The target is a bacterial protein of the polyketide cyclase/dehydrase and lipid transport family: MHLEKRFLVRAHRDLAVEVIDRDETLTSLFPDTETAVVSREGDRCTTHSKFQAMGRPAEATFHFTFLMDGNVRFEKVCDGKVWRELRGELSFEEAGEETEVEIRLDGRTKALVPEFTIKGPMQDQLRDMAAALKRCVEEAARG

The starting design is a 63-residue minibinder: MTEEEREKLYELFYSLGKLMEKISEEAGGKDDDLNFLIDYYFLEAERIARGEKKRPKYLKFQF

This is the structural model for those sequences.
Amino acid sequence: MHLEKRFLVRAHRDLAVEVIDRDETLTSLFPDTETAVVSREGDRCTTHSKFQAMGRPAEATFHFTFLMDGNVRFEKVCDGKVWRELRGELSFEEAGEETEVEIRLDGRTKALVPEFTIKGPMQDQLRDMAAALKRCVEEAARG
Amino acid sequence: MTEEEREKLYELFYSLGKLMEKISEEAGGKDDDLNFLIDYYFLEAERIARGEKKRPKYLKFQF
């Protein structure tokens, strides 16, 4: 499965790249969850989320790597029910005085989870993540 | 999505739910992964049947 979402944020690229590195931004990427940054080591950061799925307690762990070019790679620790592998990348490109952000996801679902059954929820989560990042960056730009 | 596409998608999710139920019964009914998929497929089918575009919080995943 491969999904992408592109959106504009009304801020310079340098600010957008700085903002994604903040703990409060990273935790905001996962709305409706209890998320914390549980470790930072060099250019790497790990988040842990607790939430409810179908009335059941659930959790997720993501590793983020902040690259020298300003882009961010992330991957899920795939110990849950849906994914064998899930990774992504945030890229930041100058667009005049604004920034074009792209979120890319690549993943392989477990055998009993056809991709068509999960695509909708994944697109919903991508939209929510993009909205959260846009809000965090644009709030920072307003100062 | 047209109404015809919605009806087909409902039937696919419902059929997947029934299939997972049958597999779960053959496996003894105690597999948490199968029980999660049963719940997901039936709840998603129900949302589609009601014509709801927005997913409620209980159907949202972490990636």

The site has an exposed nonpolar ridge, formed by target Leu112, Val113, Phe116 and Thr117, against which the binder's two helices rest. The second helix also reaches target Met54, Arg56 and Lys81. The binder's C-terminal tail runs past target Pro121 and Gln125 into a hydrophobic pocket lined by Phe62, Leu86, Leu105, Met122 and Met129.

All structures and binding outcomes here are computational predictions, and none comes from an assay. Each trial mutates the binder and is compared with the baseline, the best design up to that point.

## Trial 1: Tyr41

Mutating tyrosine 41 to aspartate greatly reduces predicted binding. Tyr41, on the second helix, hydrogen-bonds to the backbone of target Leu112 and lies against Thr117. With aspartate, the binder cannot be placed reliably. A short, charged side chain probably neither reaches that backbone nor tolerates burial, and the baseline keeps tyrosine.

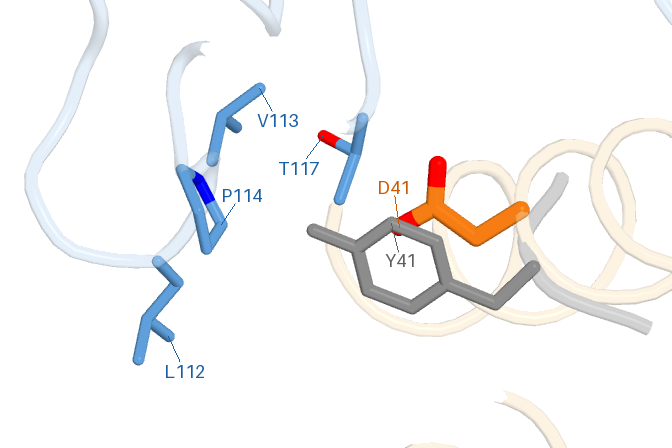
Tyrosine 41 (gray) to aspartate (orange), with the variant laid onto the earlier design's pose and target Leu112, Val113, Pro114 and Thr117 in blue. The close-ups each come from a single predicted structure, whose polar contacts are dashed; the text counts only contacts that most of the models share.

## Trial 2: Tyr58

Changing tyrosine 58 to isoleucine leaves predicted binding about the same. This tail residue trades a backbone hydrogen bond with target Met54 for packing against it, while contacts elsewhere with target Phe116 and Phe62 lapse. Either bulky, uncharged side chain seems acceptable, and tyrosine stays.

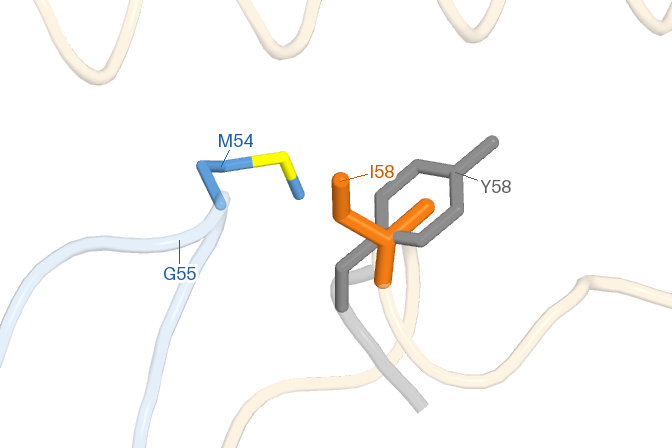
Tyrosine 58 to isoleucine, beside target Met54 and Gly55.

## Trial 3: Lys57

With lysine 57 mutated to histidine, predicted binding is essentially unchanged. The tail lysine forms a salt bridge with target Asp32, whereas histidine finds no lasting partner. The ion pair apparently contributes little, as is common where water competes for the charges. The baseline stands.

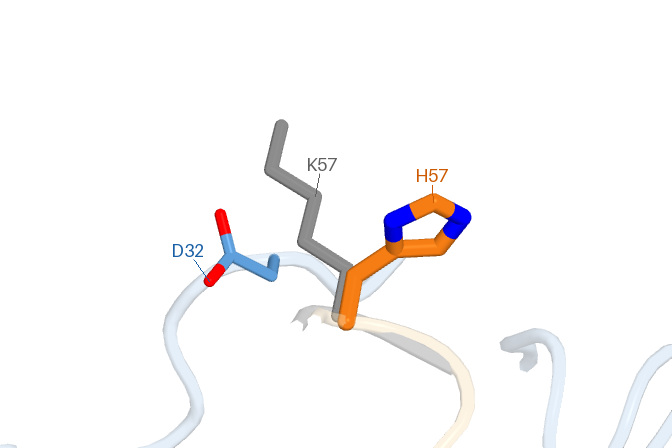
Lysine 57 to histidine, with target Asp32.

## Trial 4: Asp32

Mutation of the binder's aspartate 32 to glutamate is computed to be favorable. Aspartate, on the second helix, only grazes target Lys81. Glutamate forms a salt bridge with target Arg56, plausibly through its extra methylene of reach, although binder Asp33 loses its bridge to Lys81. Glu32 enters the baseline.

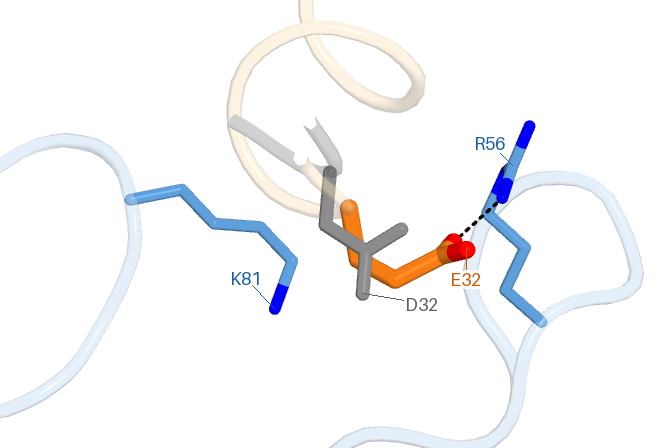
Aspartate 32 to glutamate, with target Arg56 and Lys81.

## Trial 5: Ile23

Changing isoleucine 23 to leucine improves predicted binding and is carried forward. At this first-helix position, a marginal contact with target Leu112 becomes proper packing, suggesting that leucine's more distant branch point fits the ridge better. Binder Leu37 also settles against Leu112, the Asp33 bridge returns, and binder Lys60 no longer sits near the like-charged target Arg127.

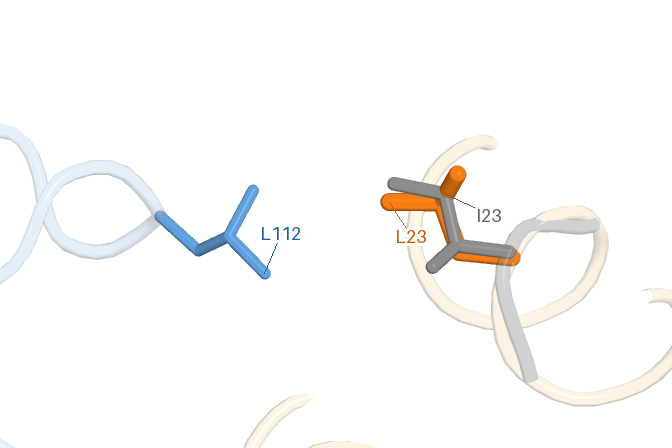
Isoleucine 23 to leucine, next to target Leu112.

## Trial 6: Leu12

The mutation of leucine 12 to alanine ranks better and joins the baseline. Both side chains meet target Phe116 from the first helix. Elsewhere, binder Phe63 gains contact with target Ile118, and binder Leu37 parts from target Leu112. A methyl group may accommodate the Phe116 ring more easily, but the contacts do not settle the cause.

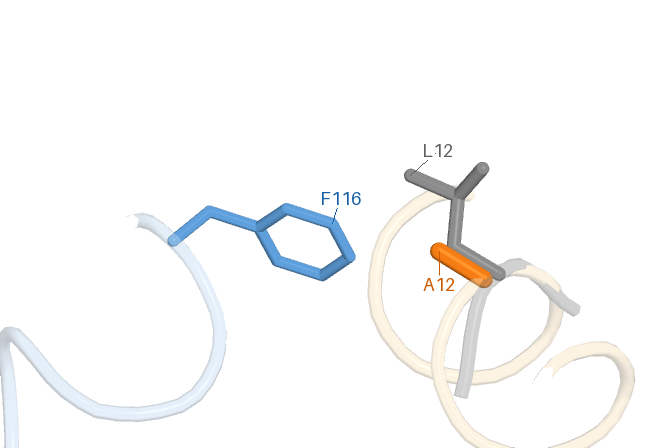
Leucine 12 to alanine, beside target Phe116.

## Trial 7: Tyr41

Mutating tyrosine 41 to proline is predicted to destabilize the complex severely, and the baseline is retained. No dependable binding geometry emerges. Proline cannot reproduce tyrosine's hydrogen bond to target Leu112 and tends to break helices. Since aspartate fares similarly, the loss of the phenol ring is a likely common cause.

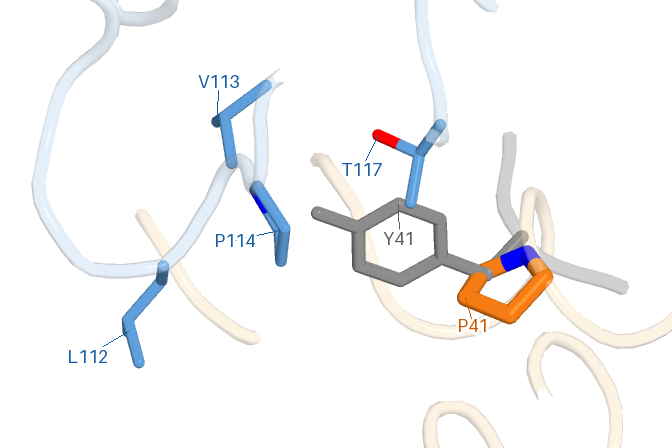
Tyrosine 41 to proline, with target Leu112, Val113, Pro114 and Thr117.

## Trial 8: Asn35 and Phe36

Together, asparagine 35 to tyrosine and phenylalanine 36 to tryptophan rank far worse, and neither is kept. On the baseline's second helix, Asn35 brushes target Arg56, while Phe36 rests against target Met54 and Lys81. The double mutant has no well-defined placement. Added bulk may crowd this surface, but the two effects cannot be separated.

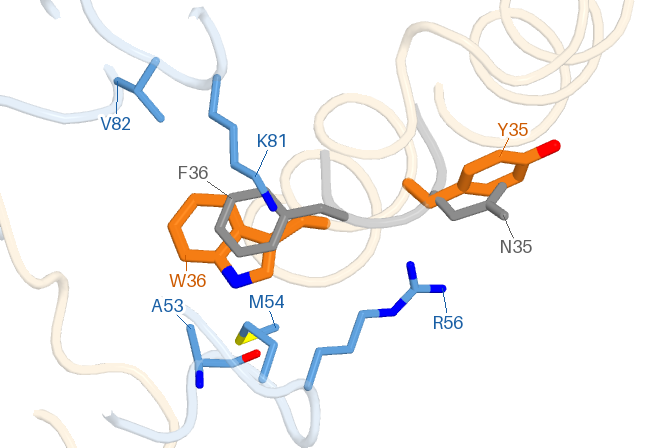
Asparagine 35 to tyrosine and phenylalanine 36 to tryptophan, near target Met54, Arg56 and Lys81.

## Trial 9: Leu34 and Arg55

Predicted binding is reduced by leucine 34 to methionine combined with arginine 55 to serine. Position 34 gives up only a glancing contact with target Leu112. Position 55, in the tail, loses packing against target Gly120 and Pro121 and a salt bridge to Asp124, and binder Lys57 also leaves target Asp32. The arginine seems the likelier cause, though this pair cannot establish that. Both mutations are dropped.

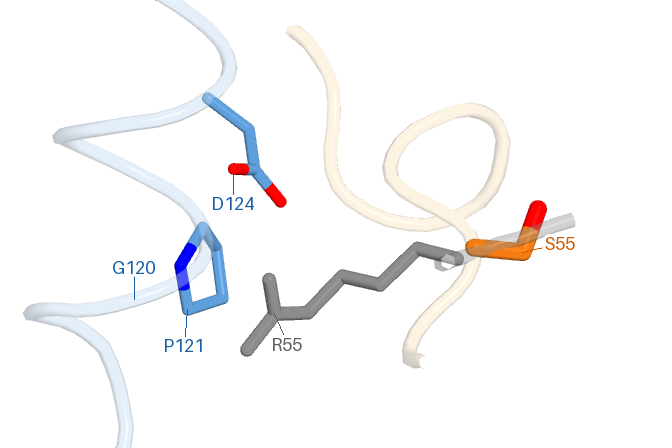
Arginine 55 to serine, with target Gly120, Pro121 and Asp124.

## Trial 10: Phe13

Changing phenylalanine 13 to valine is computed to be strongly unfavorable. From the first helix, the ring covers target Phe116 and Thr117, whereas valine scarcely reaches Phe116. The smaller residue probably leaves a gap at the ridge, which a salt bridge gained between binder Lys60 and target Asp128 does not offset. Phe13 remains.

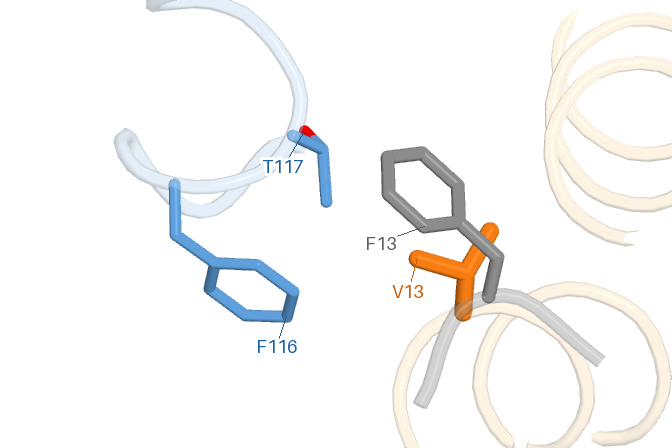
Phenylalanine 13 to valine, beside target Phe116 and Thr117.

## Trial 11: Ile38

Mutating isoleucine 38 to arginine improves predicted binding, giving a new baseline. Isoleucine, on the second helix, has no stable target contact, and arginine lies near target Arg56, a normally repulsive pairing. Binder Phe61 gains packing with target Met54, but binder Glu32 and Lys57 lose their salt bridges. These contacts do not readily explain the gain.

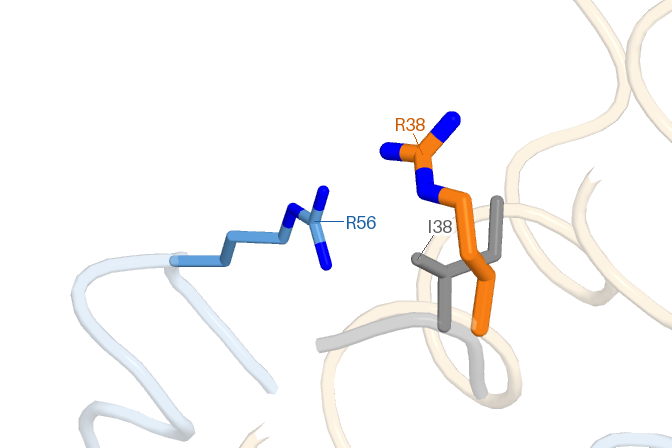
Isoleucine 38 to arginine, with target Arg56.

## Trial 12: Lys60 and Phe63

The pairing of lysine 60 to valine with phenylalanine 63 to leucine is predicted to stabilize the complex, and both are carried forward. Position 60 exchanges a salt bridge with target Asp128 for packing against Ile118, Pro121 and Met122, and its backbone hydrogen-bonds to target Trp83 and Gln125.

In the preceding baseline, Phe63 covers that same nonpolar patch, its backbone bonded to target Lys76 and Trp83. Leu63 instead lies against target Phe51, Ala53 and Val82, with backbone bonds to Lys81 and Val82. The reseated tail may bury more nonpolar surface, although neither mutation can be credited alone.

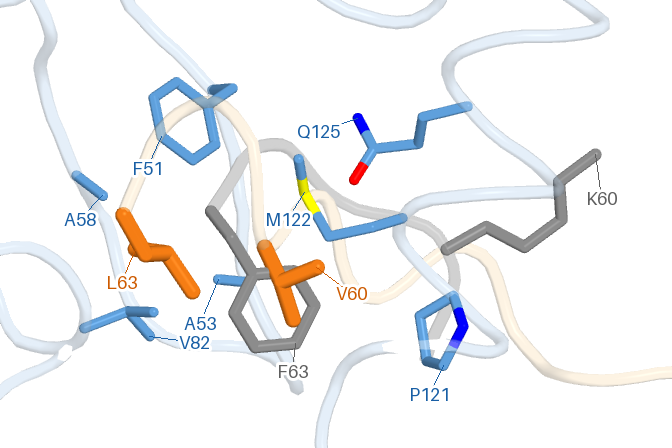
Lysine 60 to valine and phenylalanine 63 to leucine, among target Phe51, Ala53, Val82, Pro121, Met122 and Gln125.

## Trial 13: Phe61

Changing phenylalanine 61 to isoleucine makes little difference to predicted binding, so phenylalanine stays. Phe61 now occupies the pocket, touching target Phe30, Phe62, Phe74, Leu86, Leu105, Met122, Gln125 and Met129. Isoleucine retains only Leu105, Met122 and Gln125. An added backbone hydrogen bond to target Trp83, and packing of binder Leu59 against Gln125, may compensate.

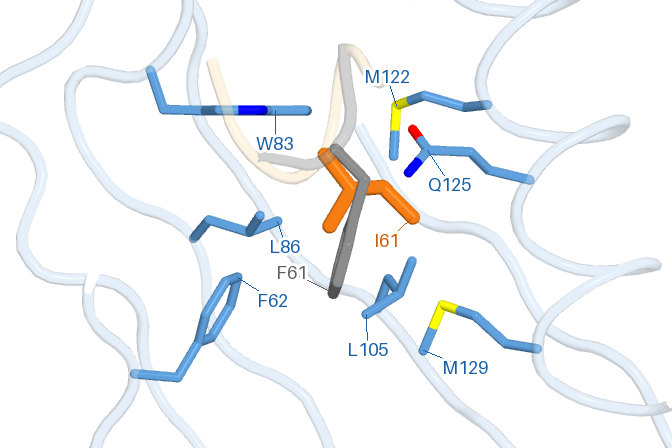
Phenylalanine 61 to isoleucine, among target Phe62, Trp83, Leu105, Met122 and Gln125.

## Trial 14: Leu37

The mutation of leucine 37 to glycine ranks worse and is set aside. Leucine contacts target Leu112 and Val113. Glycine holds neither, and binder Leu23 also loses Leu112. Poorer coverage of the ridge and a more flexible second helix are both plausible costs.

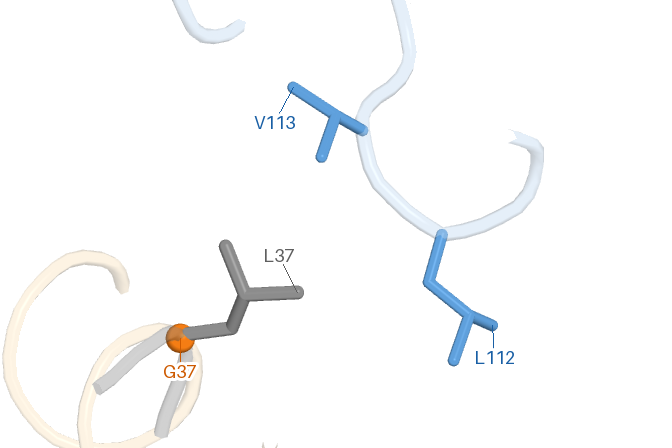
Leucine 37 to glycine, with target Leu112 and Val113.

## Trial 15: Tyr58

Mutating tyrosine 58 to aspartate sharply reduces predicted binding, and the baseline holds. Tyr58 now lies against target Met54 and Pro121, while aspartate offers only a backbone hydrogen bond to target Gln125. Isoleucine is tolerated here in an earlier baseline, so the position probably needs nonpolar bulk more than tyrosine specifically.

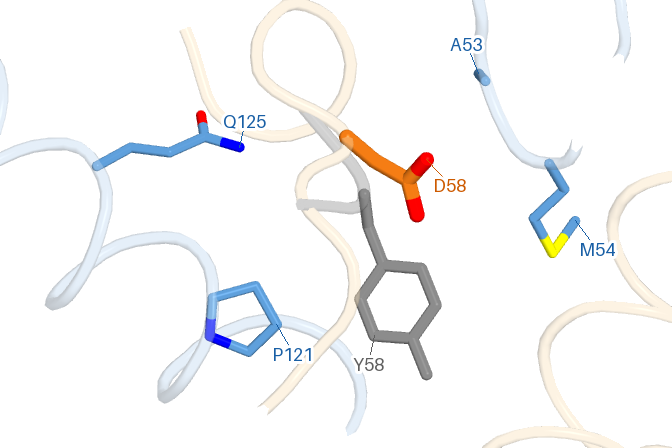
Tyrosine 58 to aspartate, near target Ala53, Met54, Pro121 and Gln125.

## Trial 16: Arg38

Changing arginine 38 to tryptophan is computed to be roughly neutral, and arginine is retained. Tryptophan removes the like charge near target Arg56 but makes no persistent contact. That such different residues rank alike suggests the earlier gain owes more to removing isoleucine than to adding charge.

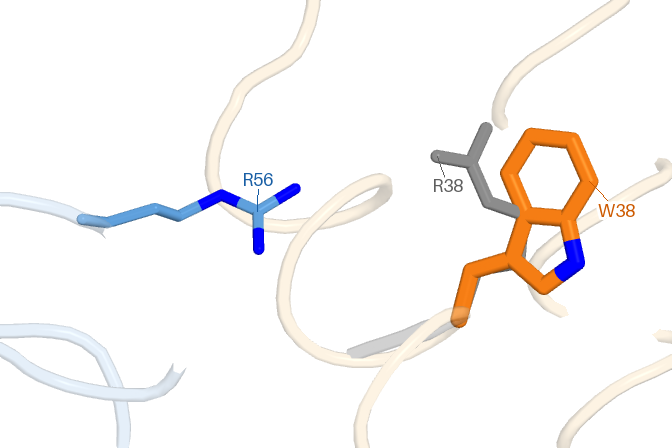
Arginine 38 to tryptophan, beside target Arg56.

## Trial 17: Arg55

Mutation of arginine 55 to proline is predicted to destabilize the complex and is not adopted. Proline only skims target Pro121 and Asp124, losing arginine's packing and salt bridge, and binder Tyr58 slips off Pro121. As with the serine variant, the result suggests that a long, cationic side chain suits this acidic stretch of target helix.

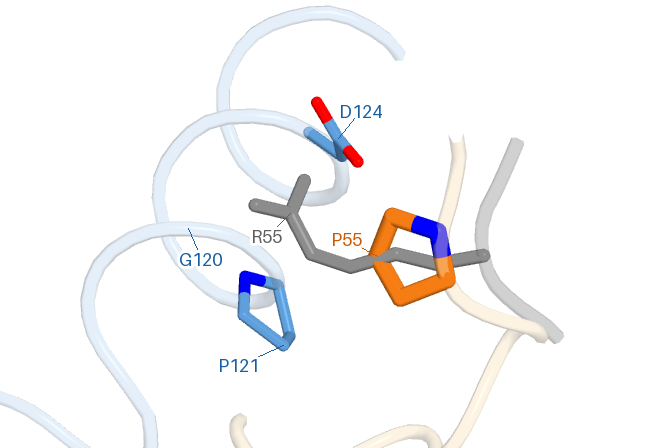
Arginine 55 to proline, with target Gly120, Pro121 and Asp124.

## The final design

The best design ranks far better than the start and has a confidently predicted interface. It carries Ala12, Leu23, Glu32, Arg38, Val60 and Leu63: MTEEEREKLYEAFYSLGKLMEKLSEEAGGKDEDLNFLRDYYFLEAERIARGEKKRPKYLVFQL

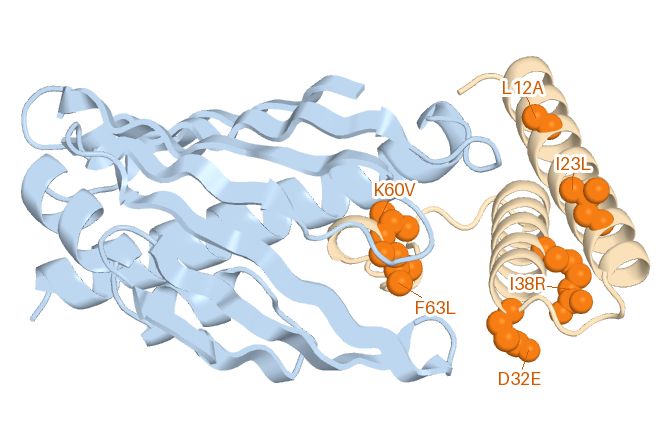
The final complex, with the target pale blue, the binder pale orange and side chains that differ from the start as orange spheres.

## What the target asks of a binder

The predictions favor close nonpolar coverage of the target ridge from Leu112 to Thr117. On the binder, this means an aromatic ring at 13, a hydrogen-bonding tyrosine at 41, leucines at 23 and 37, and a small residue at 12.

In the tail, they favor arginine at 55, nonpolar bulk at 58, and Val60 together with Leu63, while the pocket accepts either phenylalanine or isoleucine at 61. Peripheral salt bridges are a less reliable guide: that of Lys57 appears dispensable, and glutamate is preferred at 32 although its bridge does not persist.

The changes to avoid, by these predictions, are shrinking Phe13 or Leu37, placing aspartate at 41 or 58, introducing proline at 41 or 55, and enlarging positions 35 and 36 together.